Client: The target is a DUF1684 domain-containing protein from the TACK group.

Target sequence: MSQRAENEITAIRGEKDAYFRDDPDSPIPADKRADFKGLKYYSPDPIYRVKSRLDRYDKPEPIMVTTSKRTTRAYLKHGMFTFQLHGAKLRLFVYKSAEDPFARSLFIPFSDETSGAQTYSAGRYLDLEEHGGDDFELDFNLPYNPYCAYNDQYTCPIPPRENKLPVKILAGEKNYK

Starting minibinder: MSDLDRELMRFAARIERLASRMPARHYRRLRRILRKAERTRDPRRKKRFLRLFRWKFARVFGR

This is the structural model for those sequences.
Amino acid sequence: MSQRAENEITAIRGEKDAYFRDDPDSPIPADKRADFKGLKYYSPDPIYRVKSRLDRYDKPEPIMVTTSKRTTRAYLKHGMFTFQLHGAKLRLFVYKSAEDPFARSLFIPFSDETSGAQTYSAGRYLDLEEHGGDDFELDFNLPYNPYCAYNDQYTCPIPPRENKLPVKILAGEKNYK
Amino acid sequence: MSDLDRELMRFAARIERLASRMPARHYRRLRRILRKAERTRDPRRKKRFLRLFRWKFARVFGR
Repeated sequence: MSQRAENEITAIRGEKDAYFRDDPDSPIPADKRADFKGLKYYSPDPIYRVKSRLDRYDKPEPIMVTTSKRTTRAYLKHGMFTFQLHGAKLRLFVYKSAEDPFARSLFIPFSDETSGAQTYSAGRYLDLEEHGGDDFELDFNLPYNPYCAYNDQYTCPIPPRENKLPVKILAGEKNYK
Repeated sequence: MSDLDRELMRFAARIERLASRMPARHYRRLRRILRKAERTRDPRRKKRFLRLFRWKFARVFGR
């Protein structure tokens, strides 16, 4: 089970490298693709897969999230997760796009004590999908960089301060280069 | 209907709701990927097309 899950993560990372290197829609600027050496990651670590129950808000309030270009993007503050990781009790809020409220996509922009050091300075993203229940797995081996990490033409939401984790998350995607 | 087919249908509906907010060329590329996912019967290939969709979709909205 855990070895199979680690193998799948590694295979998907290889597929993403091929997409970034070769696909015409790659976020890597065309003039920099010859220099692309692959995305960098922490090795998958099962300690960073945590179970948590989603505490949904009955009436999600809108929140305006600042972007990399000083604009705002509207989200709904859908709920929160509380979890333990390496002895620390942590919390992350989860959002849905206000422009697509019927989507089943759940969005967790976050930063942590690696941000600006080992990982991208403006934080990382974790995606989840609704499945009809409240029990989720938060797999911190899956966070990825905003496309702004590769190309400043993009406009990317910046993690709200409420989603700054006071610990190092030594898993997922590292700084590009 | 499989979980993958339900996910494909959700993605199709999503890009229709957002079509006016993206360049036509991006909409056409996203639709093309979903058509490929619809035509394949192999669940592994279908998952791969849906991952490709997510990566291309993120290009439009800067995730």

Consultant: All structures and binding outcomes here are computed predictions, not measurements.

Client: The first design makes R48N in binder helix 3 and R63V at the tail. R48 rests against target E15; R63 contacts target F107, Y125 and Y147 and pairs with D127. What happens?

Consultant: This is predicted to greatly destabilize the complex, leaving no reliable binding mode. Losing positive charge beside acidic residues may contribute. The start remains the reference, the best design so far, on which each new one is built.

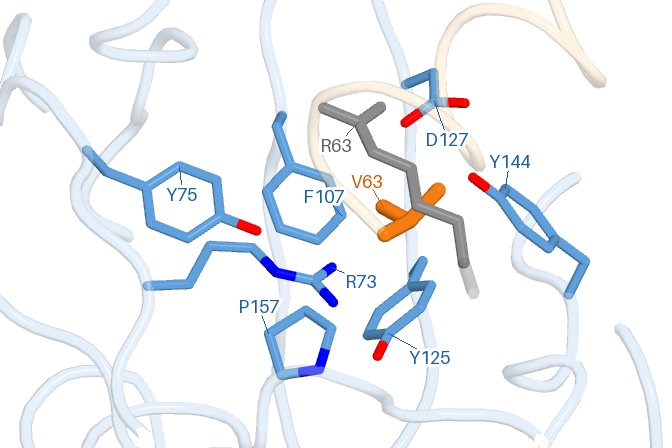
R63V near target F107, Y125 and D127, with the old side chain gray, the new orange and target residues blue. Dashes in these pictures mark polar contacts in a single prediction; only those that persist from model to model count as bonds in the text.

Client: What about L52F and K56M in helix 3? Both original residues touch target Y19, and K56 forms salt bridges with target D23 and D25.

Consultant: Affinity is expected to fall sharply. The binder has no dependable placement, perhaps through lost salt bridges or crowding at Y19.

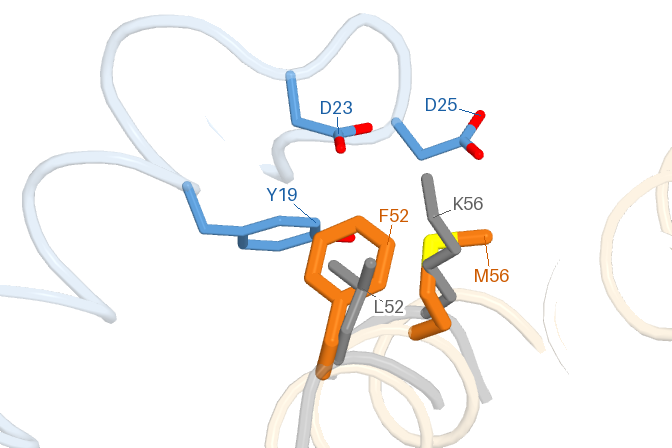
K56M and L52F overlaid on the reference pose, near target Y19, D23 and D25.

Client: Suppose L52F comes with R54F and R63H? Besides the Y19 and tail contacts, this alters R54, which grazes target E129.

Consultant: Predicted binding is much weaker, with no clear pose. L52F recurs, but its effect is not isolated.

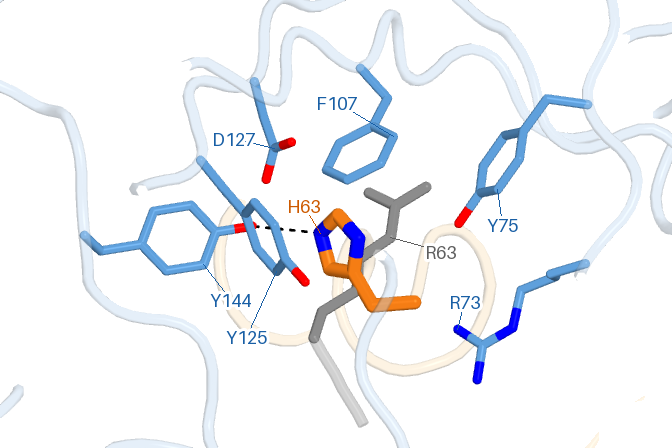
R63H near target F107, Y125 and D127.

Client: And L52V with W55Q? In helix 3, W55 lies against target E15, K16 and Y19 and makes a backbone hydrogen bond with Y147.

Consultant: The pair is predicted to strongly destabilize the complex. No convincing arrangement emerges; the smaller side chains probably cover Y19 poorly.

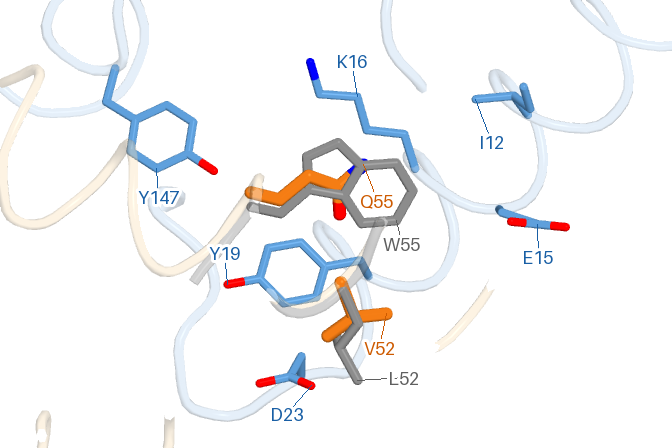
W55Q and L52V overlaid on the reference pose, near target E15, K16 and Y19.

Client: How about W55A, A58L and G62V? Like W55, A58 contacts target Y147, while G62 skims target residues Y154 to P157.

Consultant: They are expected to reduce affinity greatly, and the pose is uncertain. Removing the broad indole ring is a plausible cause, though added bulk could also matter.

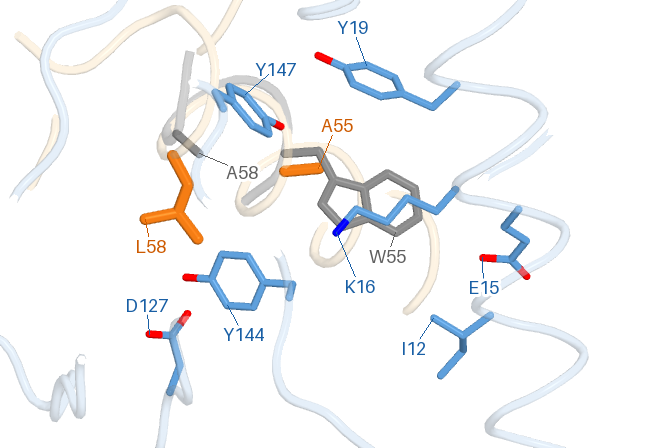
W55A and A58L overlaid on the reference pose, near target Y19 and Y147.

Client: What do L52A and R63L do, at the contacts with target Y19 and with F107, Y125 and D127?

Consultant: They are predicted to weaken binding severely, with no settled pose. Alanine may be too short to reach Y19, and leucine cannot pair with D127.

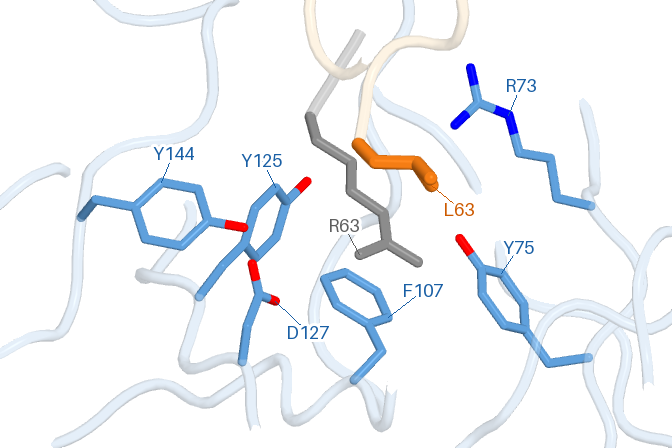
R63L near target F107, Y125 and D127.

Client: And R63K at that tail site, with R17Q, where helix 1 pairs with target D100?

Consultant: Predicted affinity is about unchanged, so the reference stays. Lysine keeps the aromatic packing and D127 salt bridge. Q17 lets go of D100, suggesting that this pairing is dispensable here.

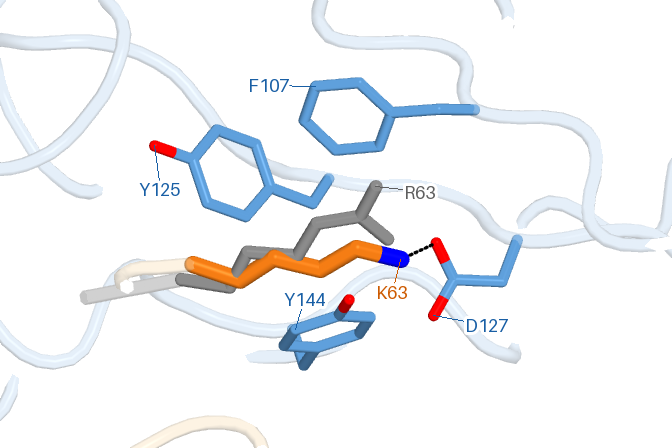
R63K near target F107, Y125 and D127.

Client: What about R21H, W55D and G62R? Loop residue R21 pairs with target E99, W55 covers target E15, K16 and Y19, and G62 lies near target T155.

Consultant: A large destabilization is predicted, without a trustworthy pose. Aspartate may hurt by replacing an aromatic surface with negative charge near E15.

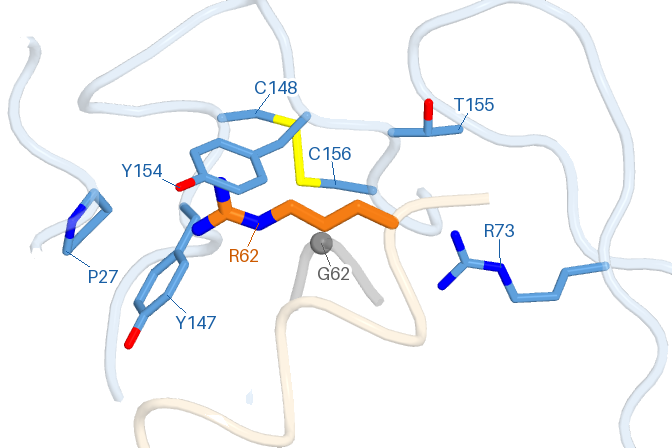
G62R overlaid on the reference pose, near target Y154, T155 and C156.

Client: Consider E7R and A58R. In helix 1, E7 faces the like-charged target E129; A58 touches target Y147.

Consultant: These are predicted to stabilize the complex, and both enter the reference. R7 forms a salt bridge with E129. R58 pairs with target D127 and lies against Y144 and Y147, despite target K16 nearby. Better charge matching probably helps, though the credit cannot be divided.

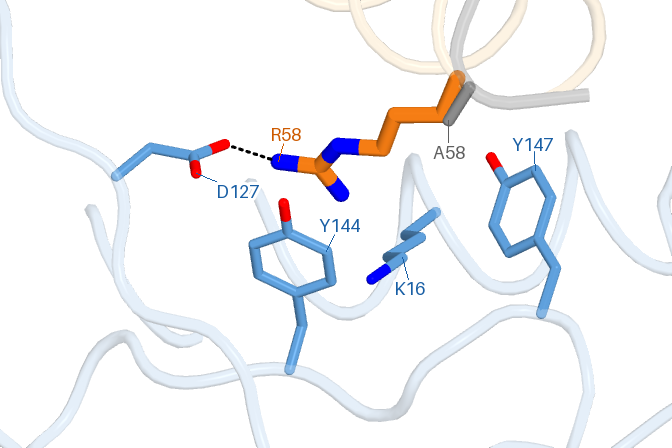
A58R near target K16, D127, Y144 and Y147.

Client: What of W55M, K56M and R59G? W55 and K56 share target Y19, while R59, also in helix 3, pairs with target D25 and contacts Y147 and Y154.

Consultant: They are expected to reduce affinity. The binder shifts, with M55 against target K16, F20, Y144 and Y147. M56 keeps Y19, but the salt bridges from 56 and 59 vanish, possibly loosening the helix.

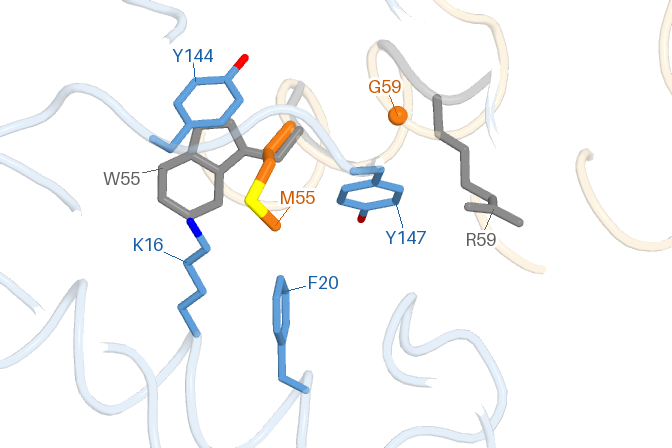
W55M and R59G near target K16, F20, Y144 and Y147, with the old binder overlaid on the new pose.

Client: And R29E with R63N? R29 in helix 2 pairs with target D25, and R63 with target D127.

Consultant: Predicted binding hardly moves, and neither is kept. E29 sits near the like-charged D25, while N63 retains only the packing against target F107 and Y125. Neither salt bridge seems essential.

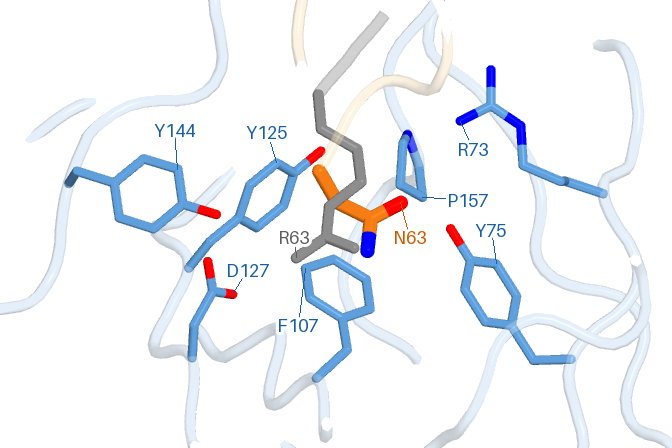
R63N near target F107, Y125 and D127.

Client: Suppose R29Y alters that D25 contact, alongside L18M, where helix 1 brushes target D100?

Consultant: This is predicted to weaken binding greatly. M18 settles against D100, and Y29 scarcely reaches target D23 and D25. Since the R29E design tolerates losing the salt bridge, these contacts do not explain the drop.

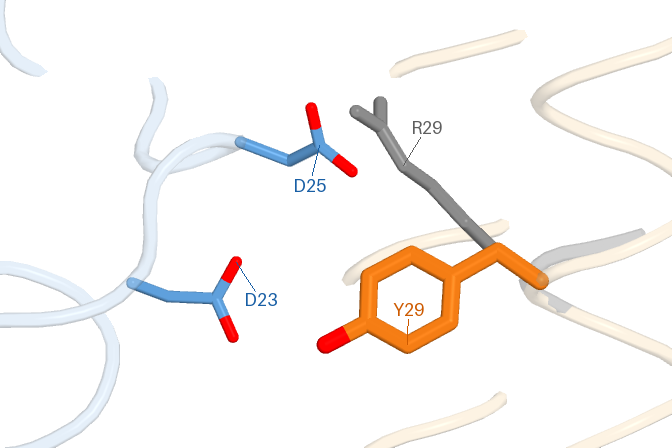
R29Y near target D23 and D25.

Client: How do R51P and R59Y fare? R51 touches target I12 and pairs with E15; R59 pairs with target D25.

Consultant: The expected result is reduced affinity. P51 only grazes E15, and Y59 lies against target D25 and Y154 without a salt bridge. Proline may also distort helix 3.

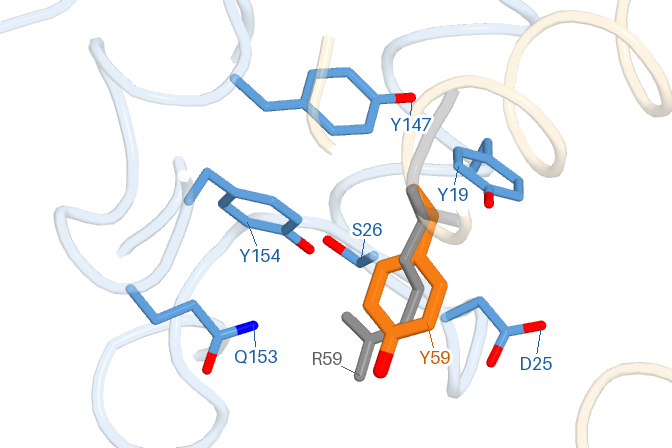
R59Y near target D25, Y147 and Y154.

Client: And R59Y with R17K and K56N? The original residues pair with the target's D23, D25 and D100.

Consultant: The combination is predicted to destabilize the complex severely, leaving its geometry unresolved. Removing charge at both 56 and 59 may leave the target's acidic loop poorly matched.

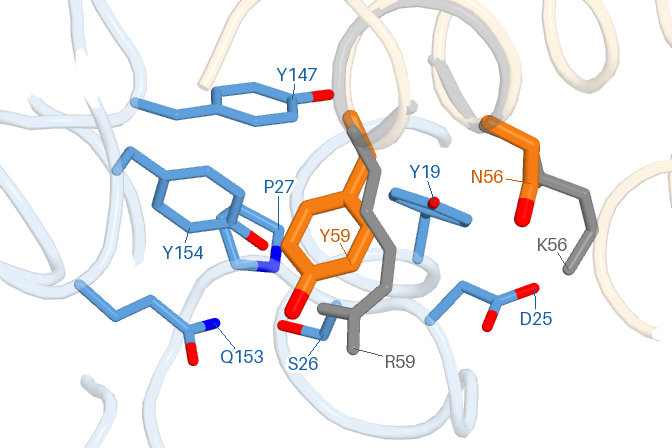
R59Y and K56N overlaid on the reference pose, near target Y19, D25 and Y154.

Client: What about R54Q, R59A and G62S? R54 has no steady partner, R59 contacts target D25, Y147 and Y154, and G62 skims the target loop around T155.

Consultant: They are expected to enhance affinity, and this becomes the reference. Q54 brushes target E129, A59 rests on Y147, and S62 makes a backbone-to-backbone hydrogen bond with T155. A small residue at 59 may help the helix end settle, but no substitution is isolated.

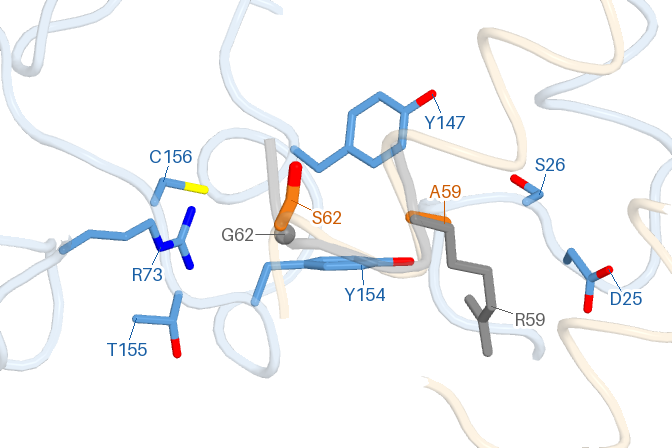
R59A and G62S near target Y147, Y154 and T155.

Client: And R10A with L52F? R10 in helix 1 lies against target R104 and now pairs with E129; L52 touches target Y19.

Consultant: Binding is predicted to weaken sharply. A10 loses the salt bridge and hardly reaches R104, while F52 still meets Y19. Either could be responsible, although every design containing F52 fares badly.

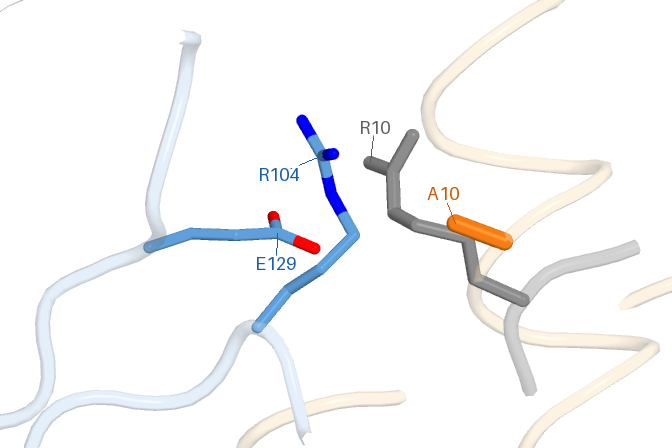
R10A near target R104 and E129.

Client: What follows from A59S and R63Q? A59 touches target Y147; R63 now only skirts target R73 and Q153 to T155.

Consultant: Expected affinity stays about level, and the reference stands. S59 hydrogen-bonds to the backbone of target D25, and Q63 contacts target Y75 and F107, apparently an even exchange.

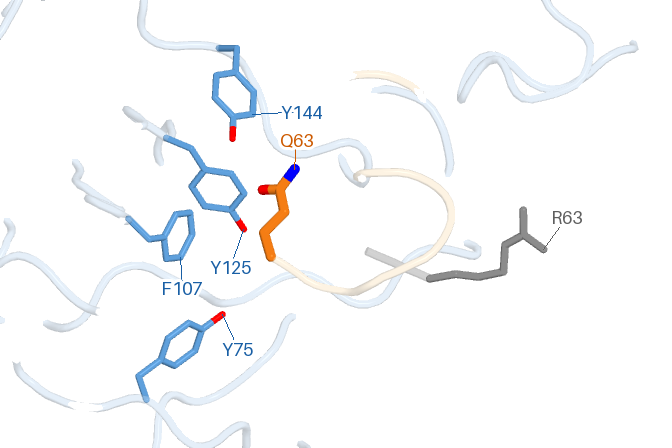
R63Q near target Y75 and F107, with the old binder overlaid on the new pose.

Client: How about L52I and F61Q? L52 meets target Y19, and F61, late in helix 3, has a backbone hydrogen bond with target R73.

Consultant: The pair is predicted to strengthen binding and joins the reference. Both contacts persist. Binder K56 and R63 gain backbone hydrogen bonds with target Y19 and T155 respectively, and S62 meets target Y154. The helix may sit more snugly, through either substitution.

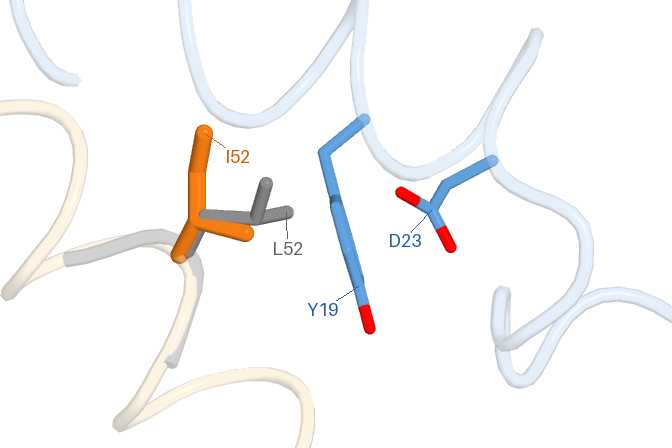
L52I near target Y19 and D23.

Client: And R7Q, R10H and R51W? R7 and R10 pair with target E129, and R51 with target E15.

Consultant: Predicted stability is much the same, so none is kept. Those salt bridges go, but H10 hydrogen-bonds to target R104, W51 covers target I12 and E15, and binder K47 pairs with target E8, perhaps compensating.

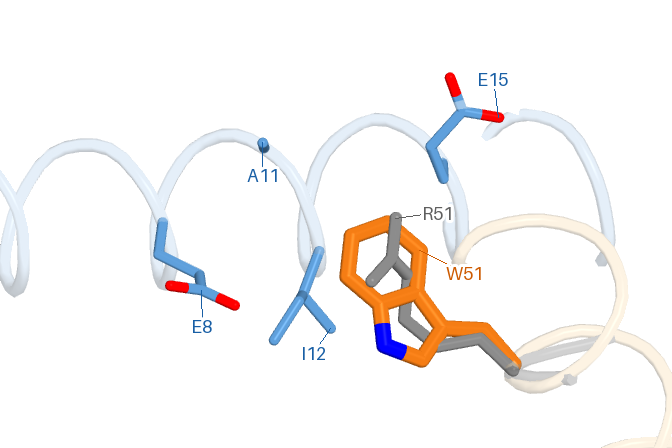
R51W near target E8, I12 and E15.

Client: Which design is best overall?

Consultant: The one carrying E7R, L52I, R54Q, A58R, R59A, F61Q and G62S. It is predicted to bind far more strongly than the start, with a confidently modelled interface.

Final sequence: MSDLDRRLMRFAARIERLASRMPARHYRRLRRILRKAERTRDPRRKKRFLRIFQWKFRAVQSR

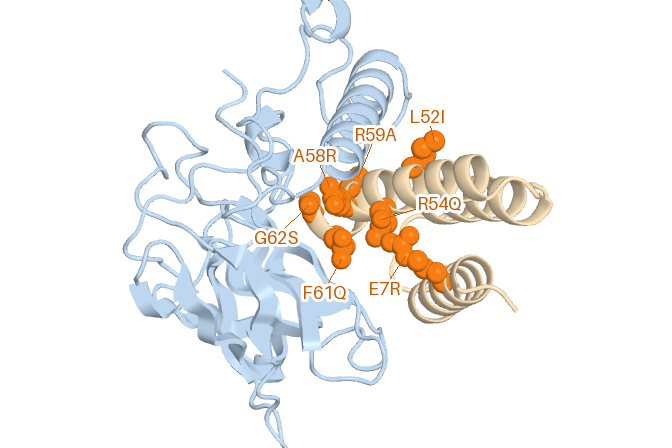
The final complex, with the target pale blue, the binder pale orange and substituted side chains as orange spheres.

Client: What does this target want from a binder?

Consultant: The predictions favor an interface carried by helix 3: isoleucine at 52 and tryptophan at 55 against target Y19, lysine at 56 beside target D23 and D25, and arginine at 58 reaching target D127, Y144 and Y147. Small residues suit 59 and 62, and glutamine suits 61.

Helix 1 arginines complement target D100 and E129, though some are replaceable, and binder position 63 accepts several polar residues. The predictions disfavor replacing W55 or K56, phenylalanine or smaller side chains at 52, tyrosine at 29 or 59, bulk at 62, and proline within helix 3. All these preferences are inferred from combined substitutions.